# Fitting a helical minibinder to a bacterial aspartate/glutamate racemase family protein

How do you bind a surface that is already comfortable in water? This site on a bacterial aspartate/glutamate racemase family protein mixes opposite charges with histidines and amides, and offers few hydrophobic side chains. A binder has to compensate for the water it strips from those groups. All structures here are computed, and each effect on binding reflects a model's assessment of the interface rather than a measurement.

Target sequence: MMLKGGYTNYGQQIGVLMLDTIFPRPAGDIGNALSYDFPVRYKTVKGAHATRIMGNNPDPKLIEPFIEAARELEAEGVRAITTSCGFLGPFQKDIAAAVNIPVFTSSLMQAPIIHAMLAPGKVIGVFTERAHHMNDAHFKGVGWSSDVIPVQVQGMKQNAEFPQTYIEGRDYLDTEVLKEEMLEMTREFMASCENPGAILFECTNMCPFSSYVAAESGLPVFDINTLINTFYLAANPRRYL

Starting 66-residue binder: NIILDILYDIYDVLEYLRILRNRAEHYGDEDDEDVRLYVELFGSEESKEAIDELYEEVANLINAMT

The predicted pose of the binder on its target:
């Protein structure tokens, strides 16, 4: 078999643009390589702190650092690029235009497919740490709006341990405390949403808890890992014959 | 609700100050202008305690309204 070179390293499927963080990342978190059955490659965007990204709009001064990091990942032979923060949807078009491989900045990109699967009038619960930081610019950045797709944005209590860990940047966490906060958020969503059909995690730090949220709600849970694994399967189809 | 919007703005400022404190205490961010200003203006133990007290009170008000 003839093999063609051009890279130093081979087999990395997904390149991940990482926010500049110090908090622990258990298995299931995008920043933990043990979350995947295939090689991933990480690139930390230095200076990309949550405060520059969350809120009404990401700091536009981060666009060029993210593009440069994306080009470095492409040059190293990754097959697609994703990010560690679902609030980067407004950068989707800029990053995708700068490279020649697929880019999916946010789990929120899944909402149109989820919506198409659901019976009319079903609502997607968009789970995020701070509901008041999320707006339609994040949705429009990835190709849809709440005018077309019914969503209910669900946040956590303002002083919950979860946002204190991941937004405020602690270097420790208790997985049992965070699990219970995810379950409380799920119960609040189920109690307040009239016609819930699916749950979609904006925040990549929620992924380790997806199975508990699915069991608690009885709903399918979509997160950045469902999108990553979908791309992996599309890029690496099983051989049936 | 305009009052809730004001509370969120106040909370976001208090949260930002606590983020700068954490960055100052964990080393490696001393080059950031906001971190340096935080240490200069709010780095005393009295300021840390006041920020944390306001943070919790504003959080409780928001939680009660939502």
């Amino acid at each position: 078999m003839m093999l063609k070179g051009g890279y130093t390293n081979y087999g990395q499927q997904i390149g991940v643009l990482m926010l500049d963080t110090i908090f622990p990342r258990p298995a299931g978190d995008i920043g933990n390589a043990l979350s995947y059955d295939f090689p991933v490659r990480y690139k930390t965007v230095k200076g990309a702190h949550a405060t520059r990204i969350m809120g009404n709009n990401p700091d536009p001064k981060l666009i060029e650092p993210f593009i440069e990091a994306a080009r470095e990942l492409e040059a190293e032979g990754v097959r697609a690029i994703t990010t560690s923060c679902g609030f980067l949807g407004p950068f989707q078009k800029d990053i995708a235009a700068a490279v020649n491989i697929p880019v999916f900045t946010s789990s929120l990109m899944q909402a149109p497919i989820i919506h198409a699967m659901l019976a009319p009038g079903k609502v997607i619960g968009v789970f995020t740490e701070r509901a008041h930081h999320m707006n339609d610019a994040h949705f429009k950045g990835v190709g849809w709006s709440s005018d077309v797709i019914p969503v209910q944005v669900q946040g956590m209590k303002q002083n919950a341990e979860f946002p204190q860990t991941y937004i405020e940047g602690r270097d420790y966490l208790d997985t049992e405390v965070l699990k219970e906060e995810m379950l409380e958020m799920t119960r609040e969503f189920m109690a307040s949403c009239e016609n819930p059909g699916a749950i979609l995690f904006e925040c990549t730090n929620m992924c380790p808890f997806s199975s508990y949220v699915a069991a608690e709600s009885g709903l399918p849970v979509f997160d950045i890992n469902t999108l990553i694994n979908t791309f992996y399967l599309a890029a690496n189809p099983r051989r049936y014959l | 609700n305009i009052i809730l919007d004001i509370l969120y703005d106040i909370y976001d400022v208090l949260e930002y100050l606590r983020i700068l404190r954490n960055r100052a205490e964990h080393y490696g961010d001393e080059d950031d202008e906001d971190v340096r200003l935080y240490v200069e203006l709010f780095g005393s133990e009295e300021s840390k305690e006041a920020i944390d007290e306001l943070y919790e009170e504003v959080a409780n008000l928001i939680n009660a309204m939502t």

The binder meets the site with helices 1 and 3. Each mutant is built on and compared with the reference, meaning the best design so far. Mutations always refer to the binder.

## The surface around target R130, Q158 and E168

Y11Q with E15R is predicted to be deleterious. Y11 packs on target R130 and Q158 and hydrogen-bonds to both, whereas glutamine only grazes Q158. R15 gains a salt bridge to target E168, but replaces the one to R130 with a like-charge pairing, probably a poor trade.

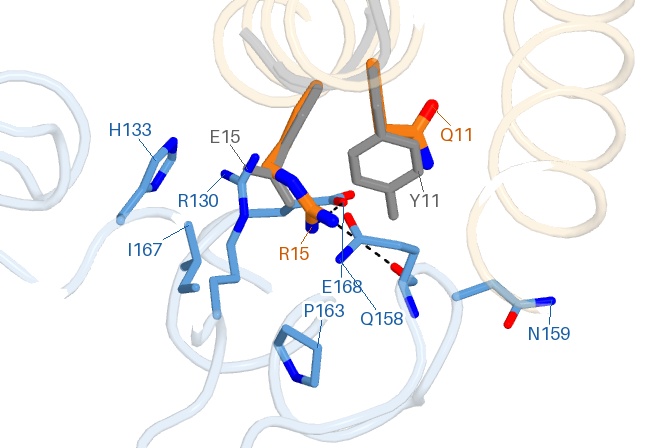
E15R and Y11Q near target R130, Q158 and E168, with old side chains gray, new ones orange and target residues blue. These views use one predicted model apiece and draw its polar contacts as dashes; only those that persist from model to model count as bonds in the text.

N22R with Y55W is predicted to be beneficial, and this mutant becomes the reference. N22 and Y55 each hydrogen-bond to target E168. In their place, R22 lies against target G169 and R170, despite the latter's matching charge, and W55 covers target N159 and Q164. Broader packing may be worth more than those hydrogen bonds.

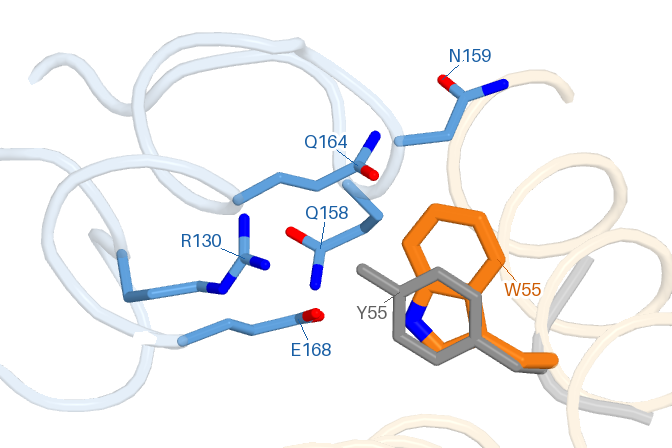
Y55W beside target N159, Q164 and E168.

The prediction for Y11T with D12L is strongly deleterious. Threonine scarcely reaches target Q158 and loses R130. Leucine rests on target H133, but cannot make the hydrogen bonds that D12 forms with H132 and H133.

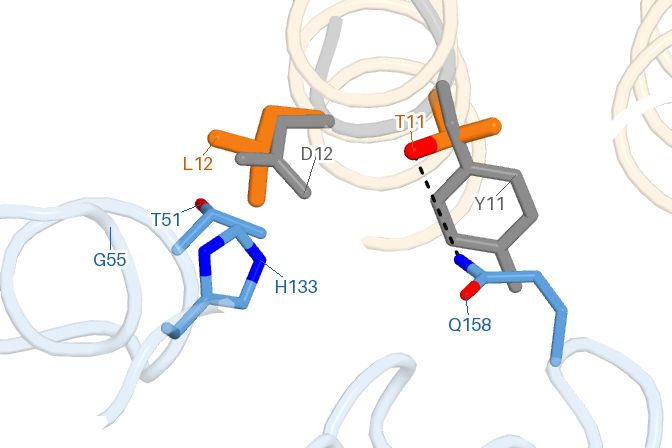
Y11T and D12L near target H133 and Q158, with the old binder overlaid on the new pose.

A59V with N63D is also predicted to be strongly deleterious. Valine touches target Q158 and N159 just as alanine does. D63 keeps the hydrogen bond to the Q158 backbone, but loses N63's bond to N159 and its packing on target K157. Binder Y11 and E56 lose contacts too, suggesting that the disturbance spreads.

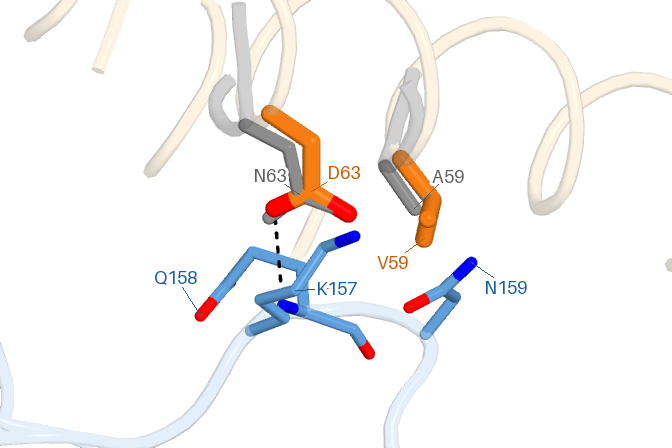
A59V and N63D beside target K157, Q158 and N159.

Combining Y11K with R18K is predicted to be highly deleterious. K11 hydrogen-bonds to target Q158, but puts a positive charge where the ring packed on R130. K18 retains the salt bridge to target E168 while losing arginine's hydrogen bond to Q164, so conserving charge preserves only part of its role.

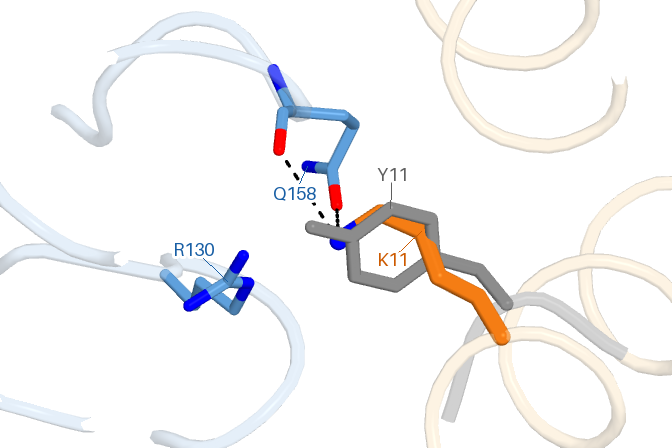
Y11K beside target R130 and Q158.

A59S with I62H has a deleterious predicted effect. Position 59 still packs on target Q158 and N159, and position 62 on Q158, so the contacts offer no clear explanation. Burying polar groups without new hydrogen bonds may be the cost.

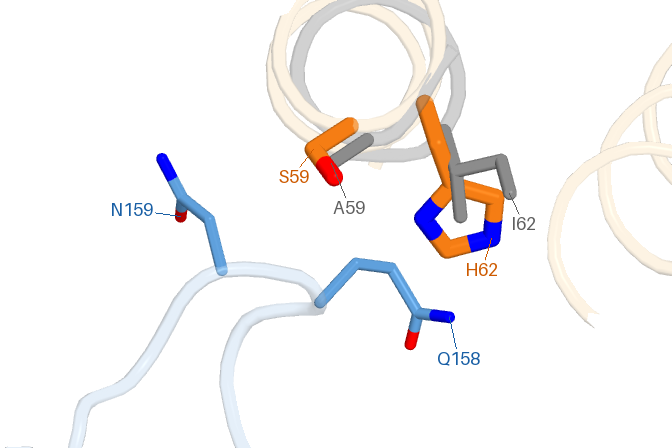
A59S and I62H against target Q158 and N159.

## Along helix 1 and across to helix 3

R22N with R23E is predicted to be neutral, leaving the reference unchanged. N22 trades packing on target G169 and R170 for its original bond to the E168 backbone. E23 settles against target H49, which R23 only brushes. This hints that W55 supplies the earlier gain, although E23 could be masking a loss.

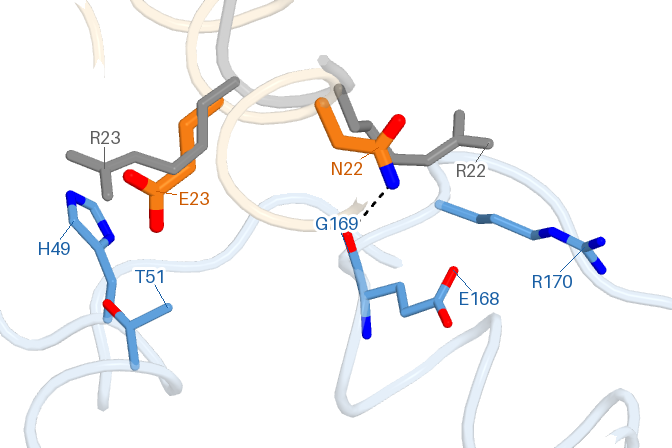
R22N and R23E near target H49, E168, G169 and R170.

D12E with E15K is predicted to be severely deleterious. Glutamate keeps the charge at 12 yet loses the hydrogen bonds to target H132 and H133, suggesting that length matters. K15 gives up the salt bridge to target R130 and merely packs on E168. Binder R18 and I19 also lose packing.

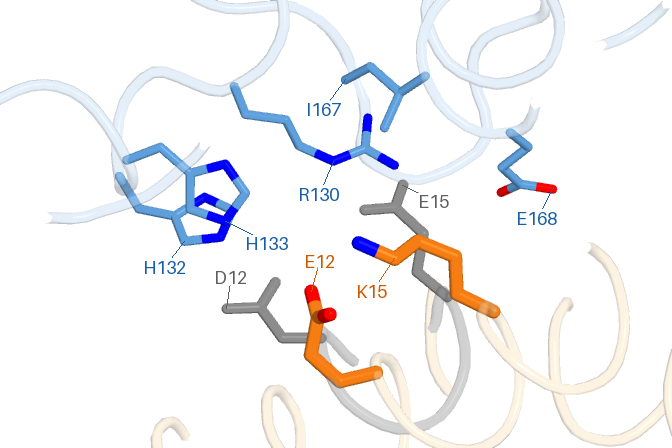
D12E and E15K near target R130, H132, H133 and E168.

For W55H with E56Q, the predicted effect is deleterious. Histidine gains a hydrogen bond to target E168 but loses tryptophan's packing on N159 and Q164. Q56 keeps glutamate's bond to N159, which makes the smaller ring the likelier cause.

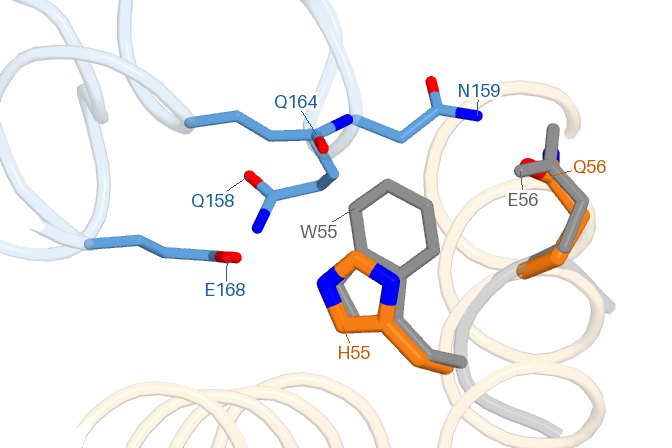
W55H and E56Q near target N159, Q164 and E168.

I19Y with R22W comes out neutral in the prediction and is not kept. Y19 retains isoleucine's packing on target T51 and E168, loses I167 and hydrogen-bonds to H49. W22 adds target E168 and Y172 to the G169 and R170 contacts. There appears to be room for rings here, without a net reward.

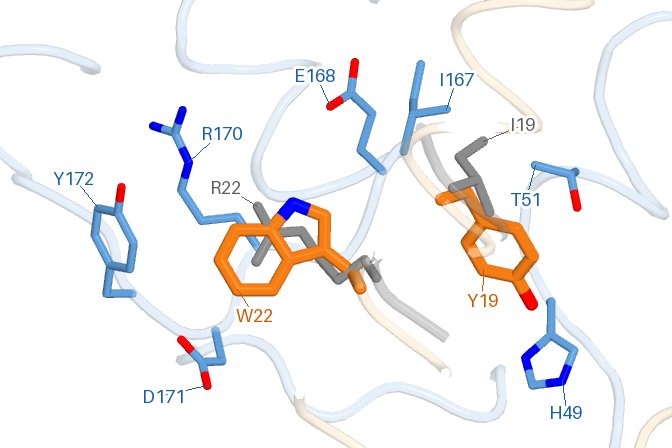
I19Y and R22W near target H49, T51, E168, R170 and Y172.

A59Y with N60Y is predicted to be strongly deleterious. Y59 touches target N159 but loses alanine's contact with Q158, and Y60 lacks even asparagine's faint contact with N159. Binder E56 loses its hydrogen bond as well. Tyrosine may be too bulky at 59 for helix 3 to sit closely.

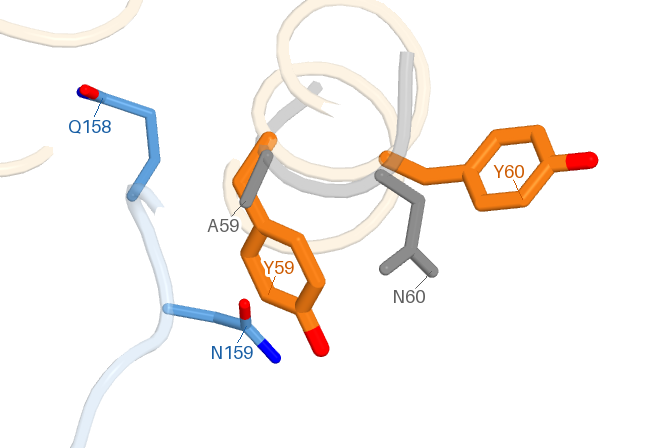
A59Y and N60Y beside target Q158 and N159.

The pair I19K and Y27Q is predicted to be very deleterious. I19 spans target T51, I167 and E168, while lysine reaches only E168. Q27 loses just glancing contacts with target D20 and I22, so lost hydrophobic packing at 19 is the more plausible cause.

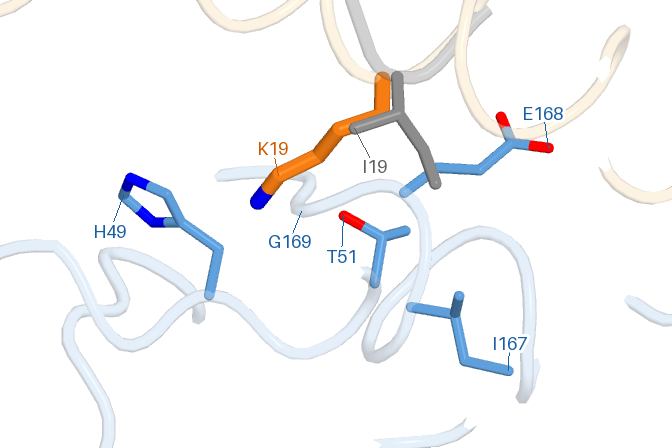
I19K near target T51, I167 and E168.

E15P with A59G is predicted to be severely deleterious. The model cannot place this binder reliably, so there are no new contacts to interpret. Proline removes the acid facing target R130, glycine removes the methyl against Q158 and N159, and both tend to destabilize helices.

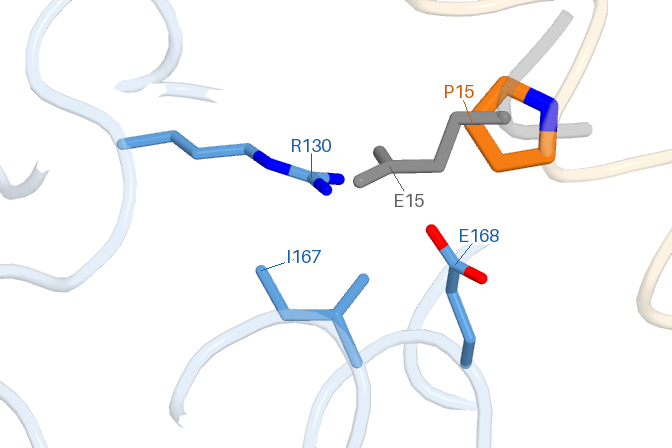
E15P near target R130, I167 and E168.

## The edges and center of the interface

R23Y with N63K gives a deleterious prediction. Y23 makes fuller contact with target H49 than arginine does. K63 still packs on target K157, but loses N63's hydrogen bonds to the Q158 backbone and N159, which probably outweighs that addition.

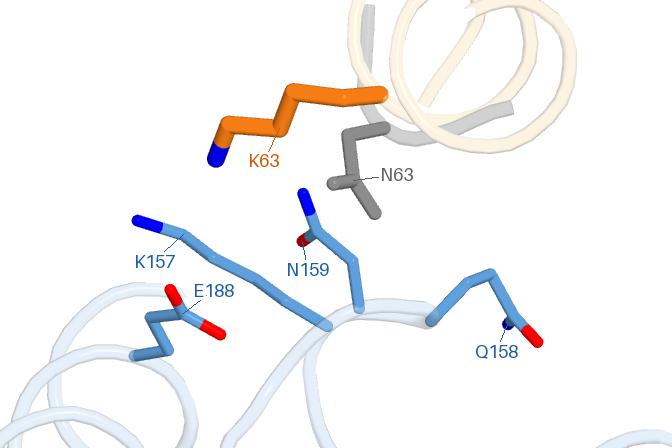
N63K beside target K157, Q158 and N159.

Y16H with R22D is likewise predicted to be deleterious. Histidine keeps little of tyrosine's packing on target T51. D22 gives up contact with target G169 and R170 and brings a negative charge near E168, while binder H26 loses target I22. Either mutation could be responsible.

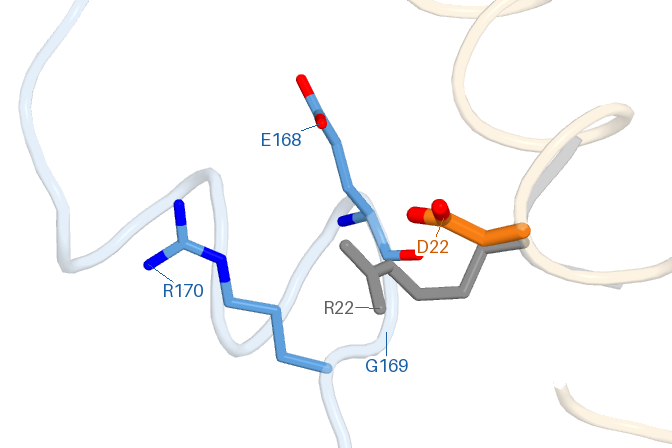
R22D near target E168, G169 and R170.

E15K with D29L is predicted to be strongly deleterious. Position 29 lies in a loop and has no lasting target contact in either form, which points toward K15. The salt bridge to target R130 is lost again, along with binder D12's bonds to both histidines.

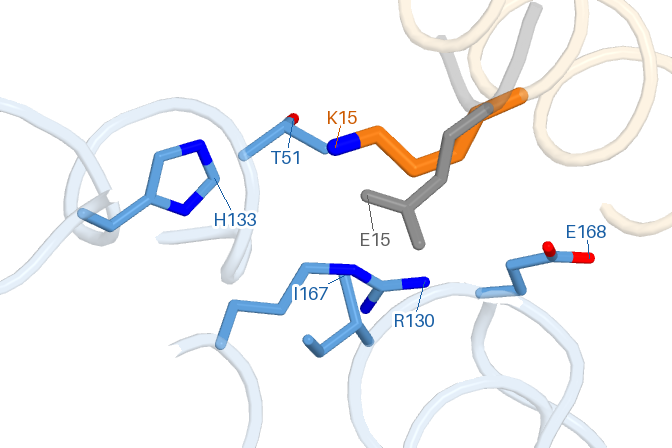
E15K near target R130, H133 and E168.

Together, R23L and Y27A are predicted to be neutral, so the reference stands. Leucine packs on target H49 more fully than arginine, and alanine drops tyrosine's light contacts with target D20 and I22. This edge seems to contribute little.

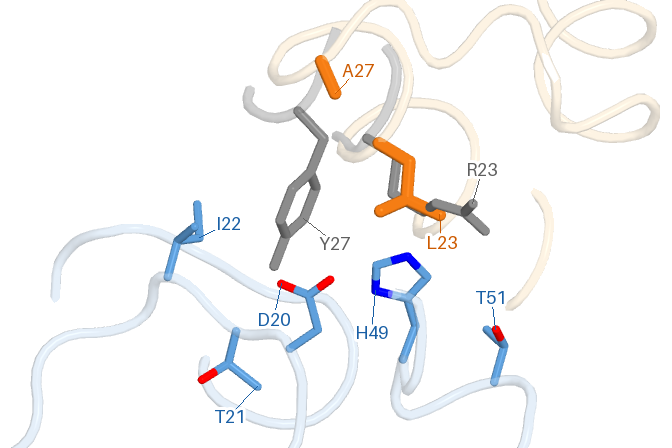
R23L and Y27A near target D20, I22 and H49.

Y11F with E56Q is predicted to be beneficial, and both mutations enter the reference. F11 loses the hydrogen bonds to target R130 and the Q158 backbone but keeps the packing on both residues. Q56 now only skims target N159 instead of hydrogen-bonding to it. The ring at 11 thus seems more important than its hydroxyl, though neither mutation can take sole credit.

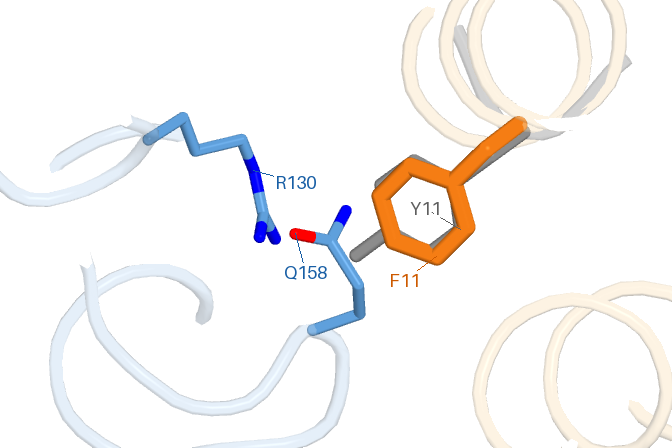
Y11F against target R130 and Q158.

## The whole interface

The best design carries Y11F, N22R, Y55W and E56Q. It is predicted to be far better than the start, with a confidently modelled interface.

Final sequence: NIILDILYDIFDVLEYLRILRRRAEHYGDEDDEDVRLYVELFGSEESKEAIDELWQEVANLINAMT

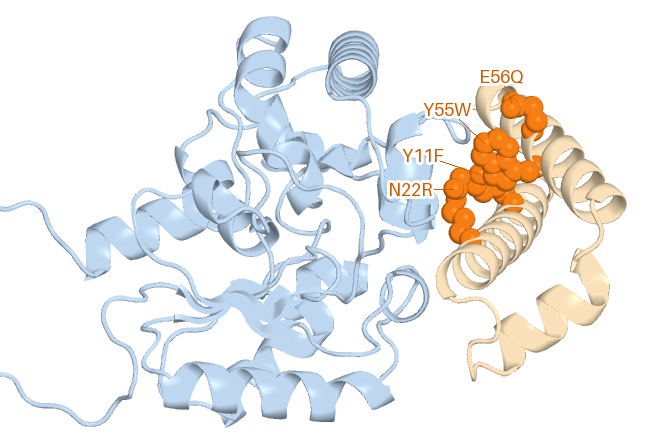
The final complex, with the target pale blue, the binder pale orange and the changed side chains as orange spheres.

On helix 1, the predictions favor an aromatic ring at 11 against target R130 and Q158, aspartate at 12 for H132 and H133, and glutamate at 15 for R130. They also favor arginine at 18 for target Q164 and E168, tyrosine at 16 on T51, and a hydrophobic or aromatic residue at 19 over T51 and E168.

On helix 3, they favor tryptophan at 55 across target N159 and Q164, alanine at 59 and isoleucine at 62 against Q158, and asparagine at 63 for the Q158 backbone and N159. Binder positions 22, 23 and 27 look more tolerant.

Because the mutations come in pairs, these individual preferences remain inferences. The predictions argue against positive charge at 11 or 15, charge at 19 or 63, aspartate at 22, bulk at 59, and helix-breaking residues at the interface.